# Shaping a minibinder for the sulfur relay protein TusB/DsrH

The binder covers a mostly helical surface of TusB/DsrH from Frischella, where hydrophobic side chains lie among polar and charged ones, with adjoining loops and strands.

Target sequence: MFTNYGLNMTLHTIANTTIDINLILPNDIILFWQNGVILTLRDNAIIKQIKTITPHCYALESDLAARGLTQLVDSEIKIIDMLKVVKLTEKYSPQIAW

Starting minibinder, 64 residues: MKTDLVIEELKEIYELFKNDPDYTVYFEKDKDDDGEPVYYFSISYNGRPLLRLKINGDKIKILN

Structure prediction before any mutation:
């Protein structure tokens, strides 16, 4: 099991458009998937706020593609596949699902 | 279905990890009460749950 001095880095999995930004700490990991990928679009107010808190923002490619959104994603959001999602869950804890 | 691509990715992850002794992985197709497909996926690393998913139509539910 991984141990770390200081605080754990929480993995937030965001599956819809309702989120409490106050629960996000610096360097937390944010995964947008399912309908939540709509929050990753350029000029979205929520993604603009989240980017001021943490740089570690990811969106699932397959959910973007299924909604035809892949080309509209904010340039600072990292587009990843499900294998990388598994690796994030392996590396980071605790997980909070939204 | 919006989940079709994710389901194919999960099948590939199952195949990738099914023989890895550090991981326990499960992938099952079943049917809901209306006869529509339901998929269950789970993966654990050395006994620690990583993802447990139920996929029904366009919805993915994280279990536990």

All structures and outcomes here are a model's predictions, unverified by experiment. Each step makes one or two mutations in the binder and compares the result with the running best, initially the starting design.

## Leucine in place of Val6, methionine in place of Tyr23

Would these mutations strengthen the binder's grip? No, the predicted grip is far weaker.

Val6, in the helix, only grazes the target, while Tyr23, in the first strand, packs against target Glu90 and hydrogen-bonds to it. The variant cannot be placed reliably. Losing the tyrosine hydroxyl may matter, though either mutation could be responsible.

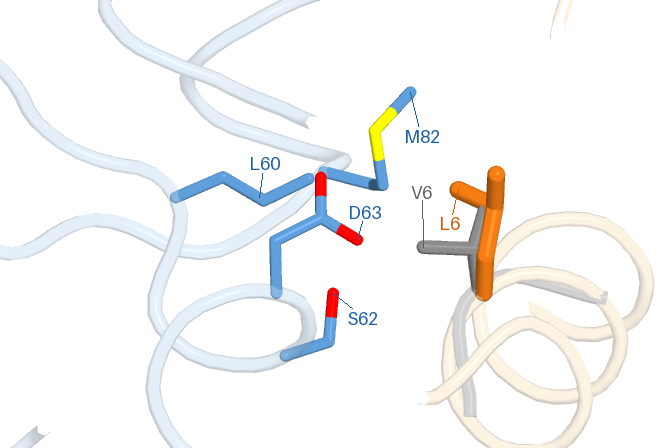
Leucine (orange) in place of Val6 (gray), overlaid on the earlier pose, with target Leu60, Ser62, Asp63 and Met82 in blue. These views use one predicted model apiece and draw its polar contacts as dashes; the text follows the consensus of the predictions, so the two can differ.

## Asparagine in place of Glu9

Would this variant be a stronger or a weaker candidate? Much weaker, the model suggests.

From the helix, Glu9 hydrogen-bonds to target Ser62 and the backbone of target Met82, and rests against that methionine. Asparagine is shorter and neutral, and may not reach both partners. No dependable binding position emerges.

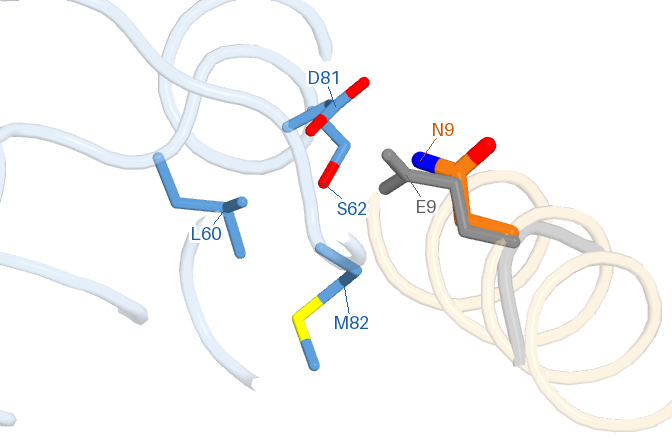
Asparagine in place of Glu9, overlaid on the earlier pose near target Ser62 and Met82.

## Leucine in place of Arg48, glycine in place of Leu53

Should this pair go into affinity maturation? No, it is predicted to undermine binding severely.

In the third strand, Arg48 hydrogen-bonds to the target backbone at Thr89 and Glu90, while Leu53 brushes target Trp33. Leucine's side chain cannot donate those bonds, and glycine may loosen the strand. Either could explain the variant's uncertain placement.

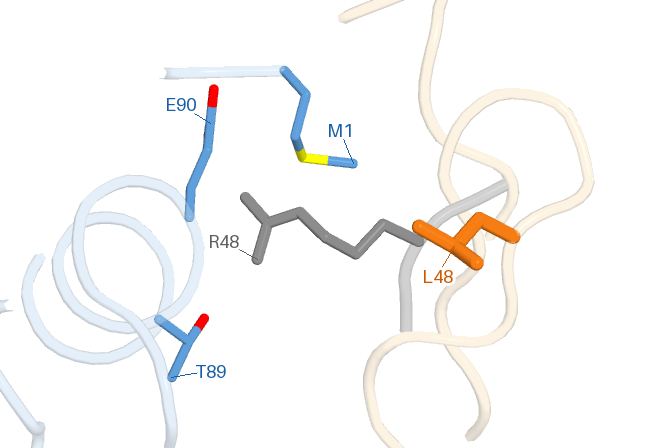
Leucine in place of Arg48, overlaid on the earlier pose near target Thr89 and Glu90.

## Isoleucine in place of Glu9

Would this variant bind more weakly than the running best, or more strongly? Far more weakly, by prediction.

Isoleucine might suit the greasy target Met82, but its side chain cannot replace either of glutamate's hydrogen bonds. The model finds no convincing arrangement, suggesting that packing alone is insufficient here.

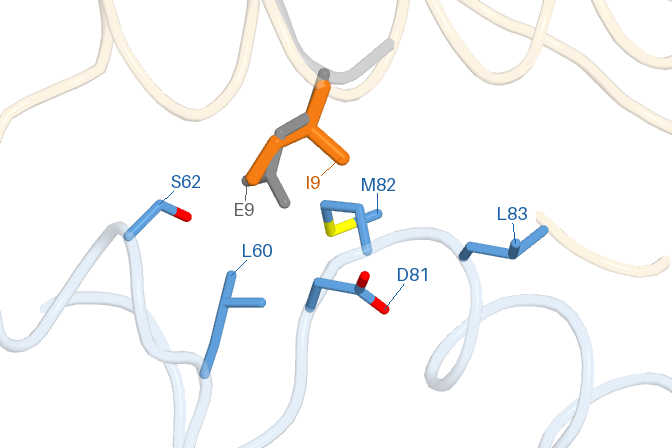
Isoleucine in place of Glu9, overlaid on the earlier pose near target Ser62 and Met82.

## Leucine in place of Glu9, asparagine in place of Ile62

Do these mutations weaken or strengthen binding? They greatly weaken predicted binding.

Glu9's polar tip is lost again, along with the fourth-strand isoleucine that leans on target Trp33. The complex is too uncertain to interpret, and since losing Glu9 could suffice, asparagine's own effect is unknown.

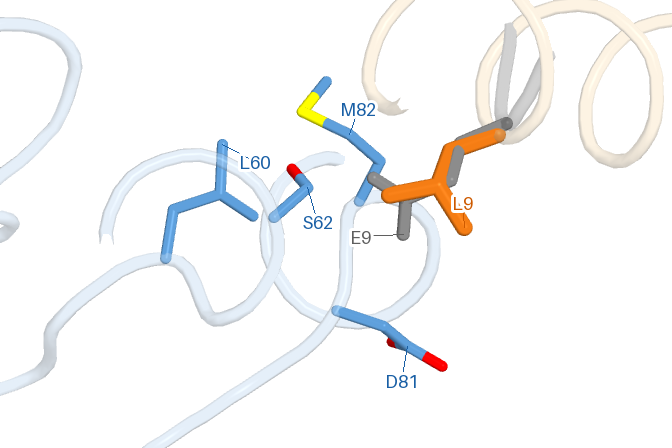
Leucine in place of Glu9, overlaid on the earlier pose near target Ser62 and Met82.

## Glutamate in place of Phe17, histidine in place of Ile60

Where does this variant belong: stronger binder, weaker binder or no change? It is a much weaker binder, as modelled.

Phe17, in the helix, covers target Leu83, and Ile60, in the fourth strand, meets target Gln34 through packing and a backbone hydrogen bond. The variant has no trustworthy pose. Both replacements are more polar, and a charge beside leucine may be costly, but their effects cannot be separated.

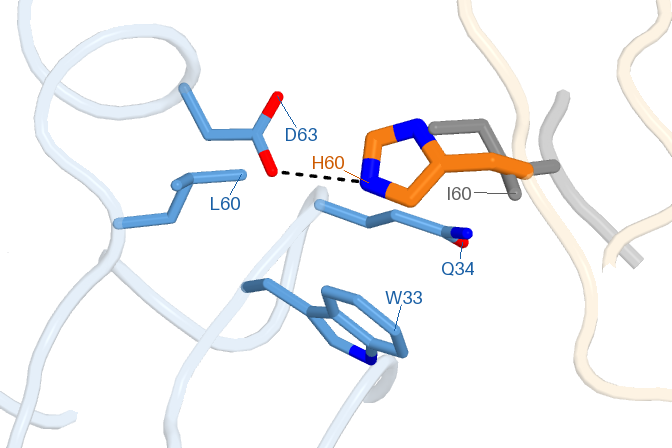
Histidine in place of Ile60, with target Trp33, Gln34 and Asp63.

## Leucine in place of Ile43

Would this small mutation tighten the grip? No, the computed grip weakens sharply.

Ile43, in the second strand, sits against target Val86. Leucine is the same size, yet the model no longer settles on a pose. Isoleucine's branch near the backbone may suit both the strand and this contact.

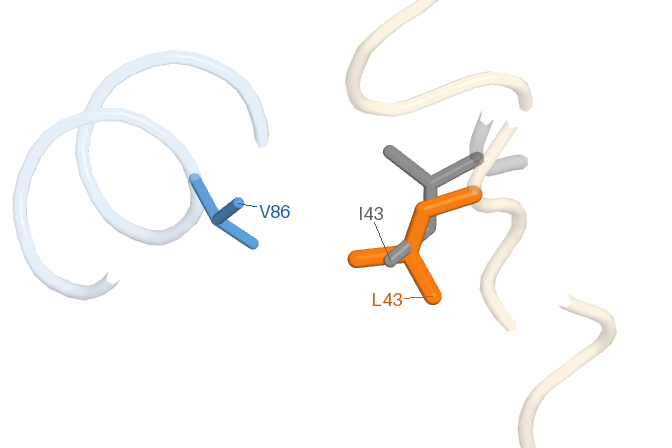
Leucine in place of Ile43, with target Val86.

## Tyrosine in place of Glu9, valine in place of Leu16

Would this pair make a stronger or a weaker candidate? Far weaker, the prediction indicates.

A bulky ring replaces the glutamate bridging target Ser62 and Met82. Valine shortens the side chain touching target Leu83 and is less at home in a helix. Both could contribute, but there is no reliable structure to check.

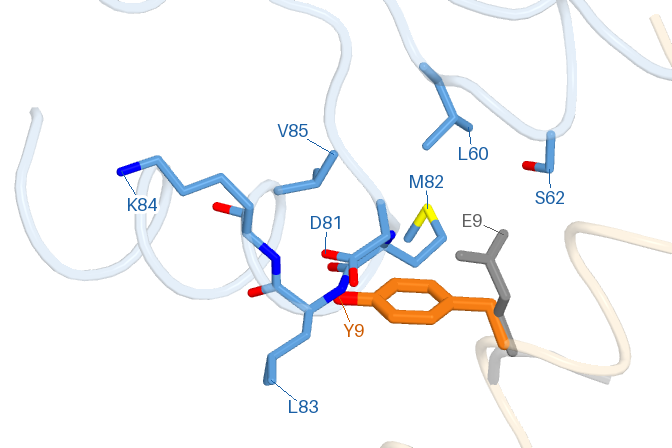
Tyrosine in place of Glu9, overlaid on the earlier pose near target Ser62, Met82 and Leu83.

## Phenylalanine in place of Leu5

Should this mutation enter affinity maturation? No, it is expected to harm binding badly.

Leu5, early in the helix, contacts target Ser62. Phenylalanine keeps that contact and also reaches target Ala65 and Ala66, so the contacts do not explain the loss.

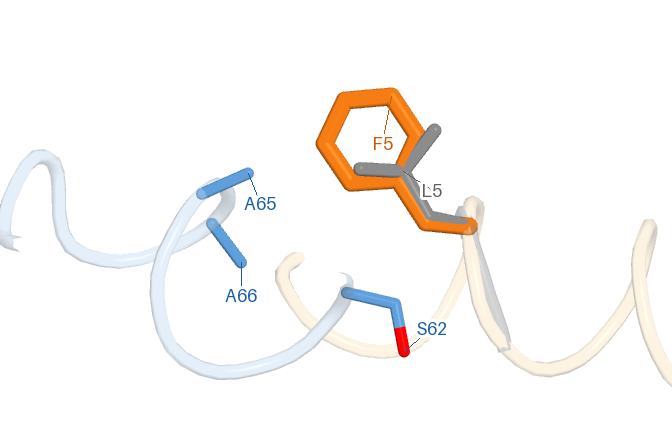
Phenylalanine in place of Leu5, with target Ser62, Ala65 and Ala66.

## Alanine in place of Tyr45

Would this variant bind more weakly or more strongly than the running best? More strongly, the model predicts, and it becomes the running best.

Tyr45, in the second strand, presses against target Glu90, which alanine scarcely reaches. Less contact does not itself explain a gain. Removing the ring may ease crowding where binder Tyr23, Arg48 and Leu50 meet the same glutamate.

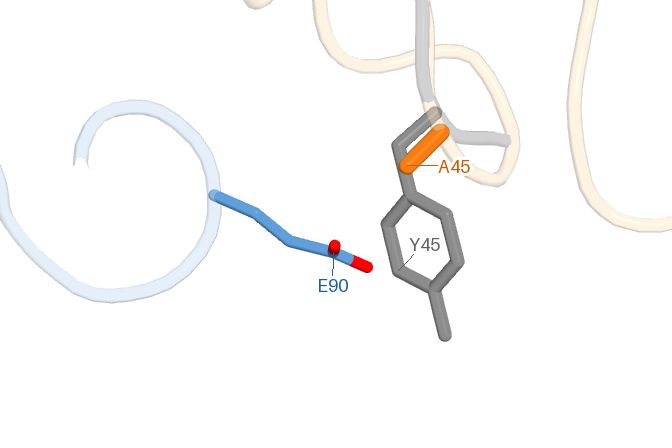
Alanine in place of Tyr45, with target Glu90.

## Threonine in place of Glu9, alanine in place of Arg48

Does this pair weaken or strengthen binding? It weakens modelled binding greatly.

The binder adopts a different pose. Thr9 lies against target Asn35 instead of Ser62 and Met82, and Ala48 has no lasting contact where arginine bonds to the backbone of target Glu90. Losing these polar anchors plausibly lets the binder shift.

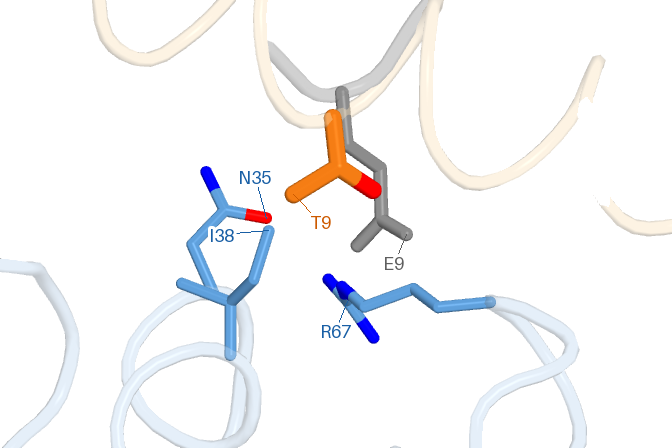
Threonine in place of Glu9 near target Asn35, Ile38 and Arg67, with the old binder overlaid on the new pose.

## Valine in place of Ile60

Would this mutation strengthen the grip? No, predicted binding stays roughly where it is.

Valine, similarly branched, still touches target Gln34, though the backbone hydrogen bond goes. New contacts may compensate, including binder Leu10 with target Met82 and binder Leu51 with target Trp33. The running best keeps Ile60.

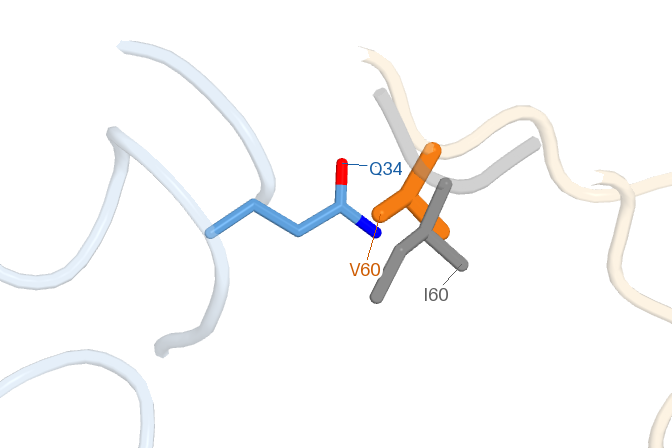
Valine in place of Ile60, with target Gln34.

## Leucine in place of Lys2, tyrosine in place of Phe17

Would this be a stronger or a weaker candidate? Stronger, by prediction, and both mutations are carried forward.

Lys2, in the opening loop, rests on target Ala66, and in the starting design lies near the likewise positive target Arg67. Leucine packs against both, perhaps because it escapes repulsion. Tyr17 preserves the aromatic contact with target Leu83. Neither mutation is tested alone, so the credit remains open.

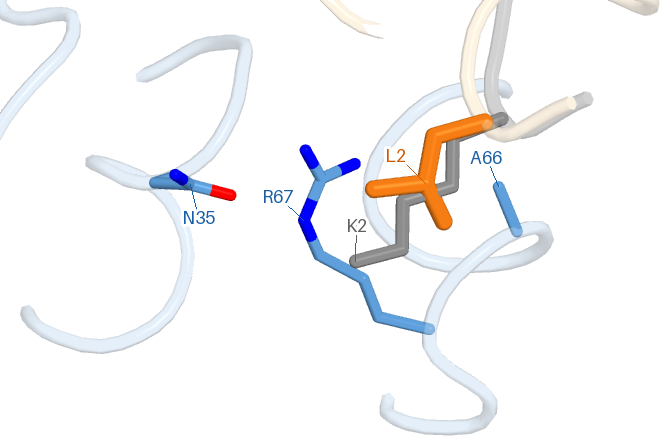
Leucine in place of Lys2, with target Asn35, Ala66 and Arg67.

## Tyrosine in place of Leu2, leucine in place of Ile60

Should these mutations go into affinity maturation? No, computed binding suffers heavily.

Tyr2 keeps target Ala66 but loses target Arg67, and binder Leu60 contacts target Met82 instead of Gln34. Binder Leu5 and Glu9 both let go of target Ser62. The altered shapes appear to unseat the helix, though either mutation might drive this.

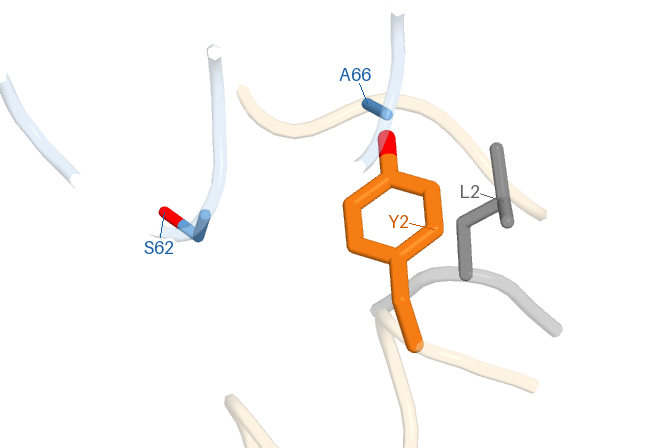
Tyrosine in place of Leu2 near target Ser62 and Ala66, with the old binder overlaid on the new pose.

## Tryptophan in place of Leu2, serine in place of Val6

Would this variant bind more weakly or more strongly than the running best? It is expected to bind far more weakly.

Tryptophan, like tyrosine, touches target Ala66 but misses target Arg67. Ser6 trades valine's packing against target Met82 for a hydrogen bond to target Ser62, which may not repay the packing lost at the two positions.

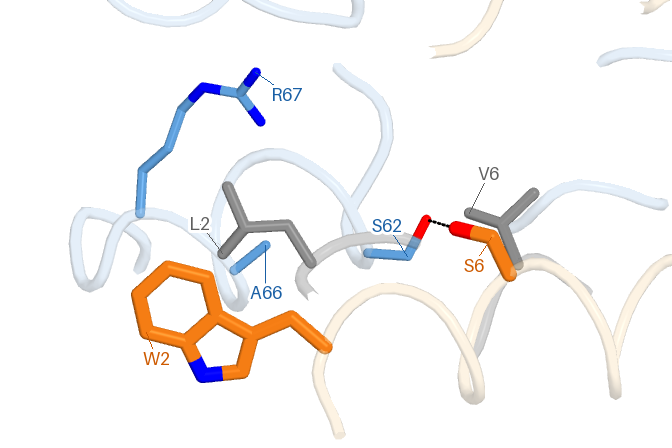
Tryptophan in place of Leu2 and serine in place of Val6 near target Ser62, Ala66 and Arg67, with the old binder overlaid on the new pose.

## Arginine in place of Ile60

Does this mutation weaken or strengthen binding? It weakens predicted binding markedly.

Arginine keeps the contacts with target Gln34, reaches target Trp33 and forms a salt bridge with target Asp63, while binder Leu2 loses target Arg67. These contacts hardly explain the drop. Stripping water from a long, charged side chain may cost more than the bridge returns.

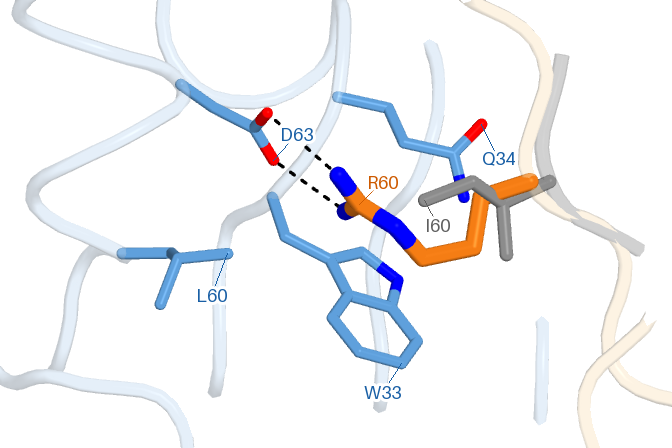
Arginine in place of Ile60, with target Trp33, Gln34 and Asp63.

## Valine in place of Ile13 and of Ile62

Which bin fits this pair: stronger binder, weaker binder or no change? The model predicts essentially no change, and the running best stands.

In the helix, Val13 retains target Met82 but gives up target Leu83 and Val86. Val62 keeps target Trp33 and adds target Ala97, while binder Leu5 gains target Ala65 and Ala66. Gains and losses may cancel.

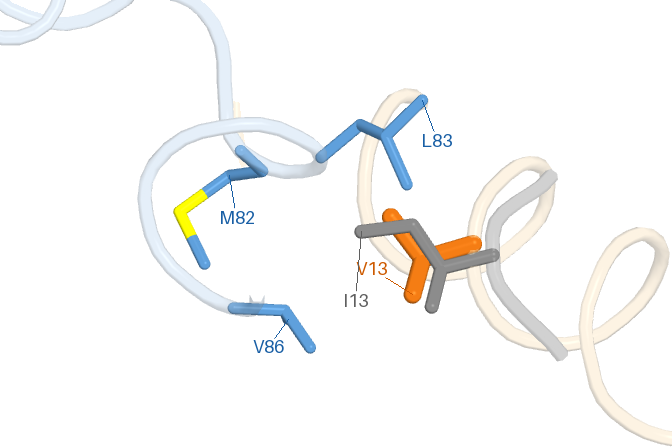
Valine in place of Ile13, with target Met82, Leu83 and Val86.

## Aspartate in place of Thr24, glutamine in place of Ile62

Would these mutations strengthen the grip? Yes, predicted binding strengthens, and both are kept.

Gln62 leaves target Trp33 to hydrogen-bond with target Thr13 and Gln95 and lie against target Ala97. Binder Leu51 and Leu53 now cover the tryptophan, and binder Asn64 also bonds to target Gln95. Glutamine's amide seems suited to these polar strand residues. Position 24, in the first strand, has no stable target contact before or after, but could contribute indirectly.

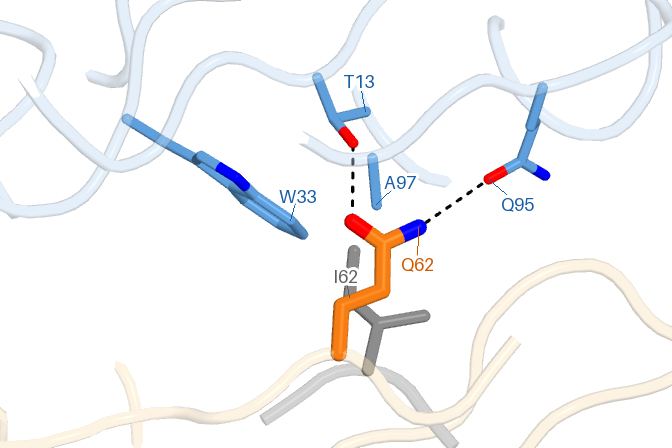
Glutamine in place of Ile62, with target Thr13, Trp33, Gln95 and Ala97.

## What does this target want from a binder?

The best design overall carries Leu2, Tyr17, Asp24, Ala45 and Gln62. It is predicted to bind far better than the start, with a confidently modelled interface.

Final sequence: MLTDLVIEELKEIYELYKNDPDYDVYFEKDKDDDGEPVYYFSISANGRPLLRLKINGDKIKQLN

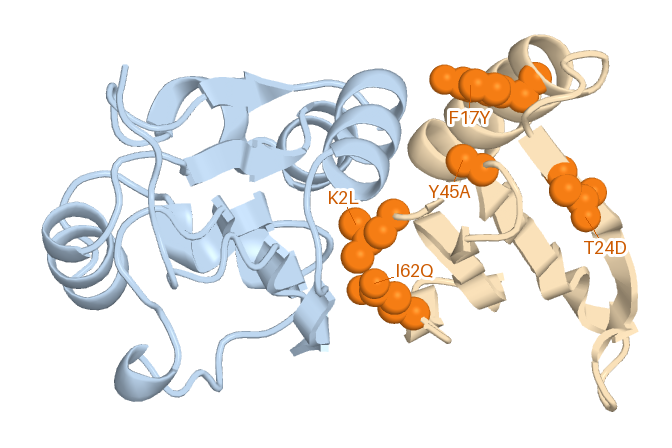
The final complex, with the target pale blue, the binder pale orange and side chains that differ from the start as orange spheres.

The predictions favor glutamate at binder position 9, bonding to target Ser62 and the Met82 backbone; every variant lacking it fares far worse. They also favor hydrophobic or aromatic side chains at binder positions 13, 16, 17 and 43 over target Met82, Leu83 and Val86, with isoleucine preferred to leucine at 43.

Around target Glu90, the favored design keeps binder Tyr23, Arg48 and Leu50 beside a small residue at 45. Binder position 60 suits isoleucine or valine. Leucine at 2 and glutamine at 62 look useful, though each arrives with a second mutation.

The predictions argue against phenylalanine at binder position 5, arginine at 60 and, less certainly, large rings at 2. On this surface, they reward a fitting shape and well-placed hydrogen bonds over added bulk.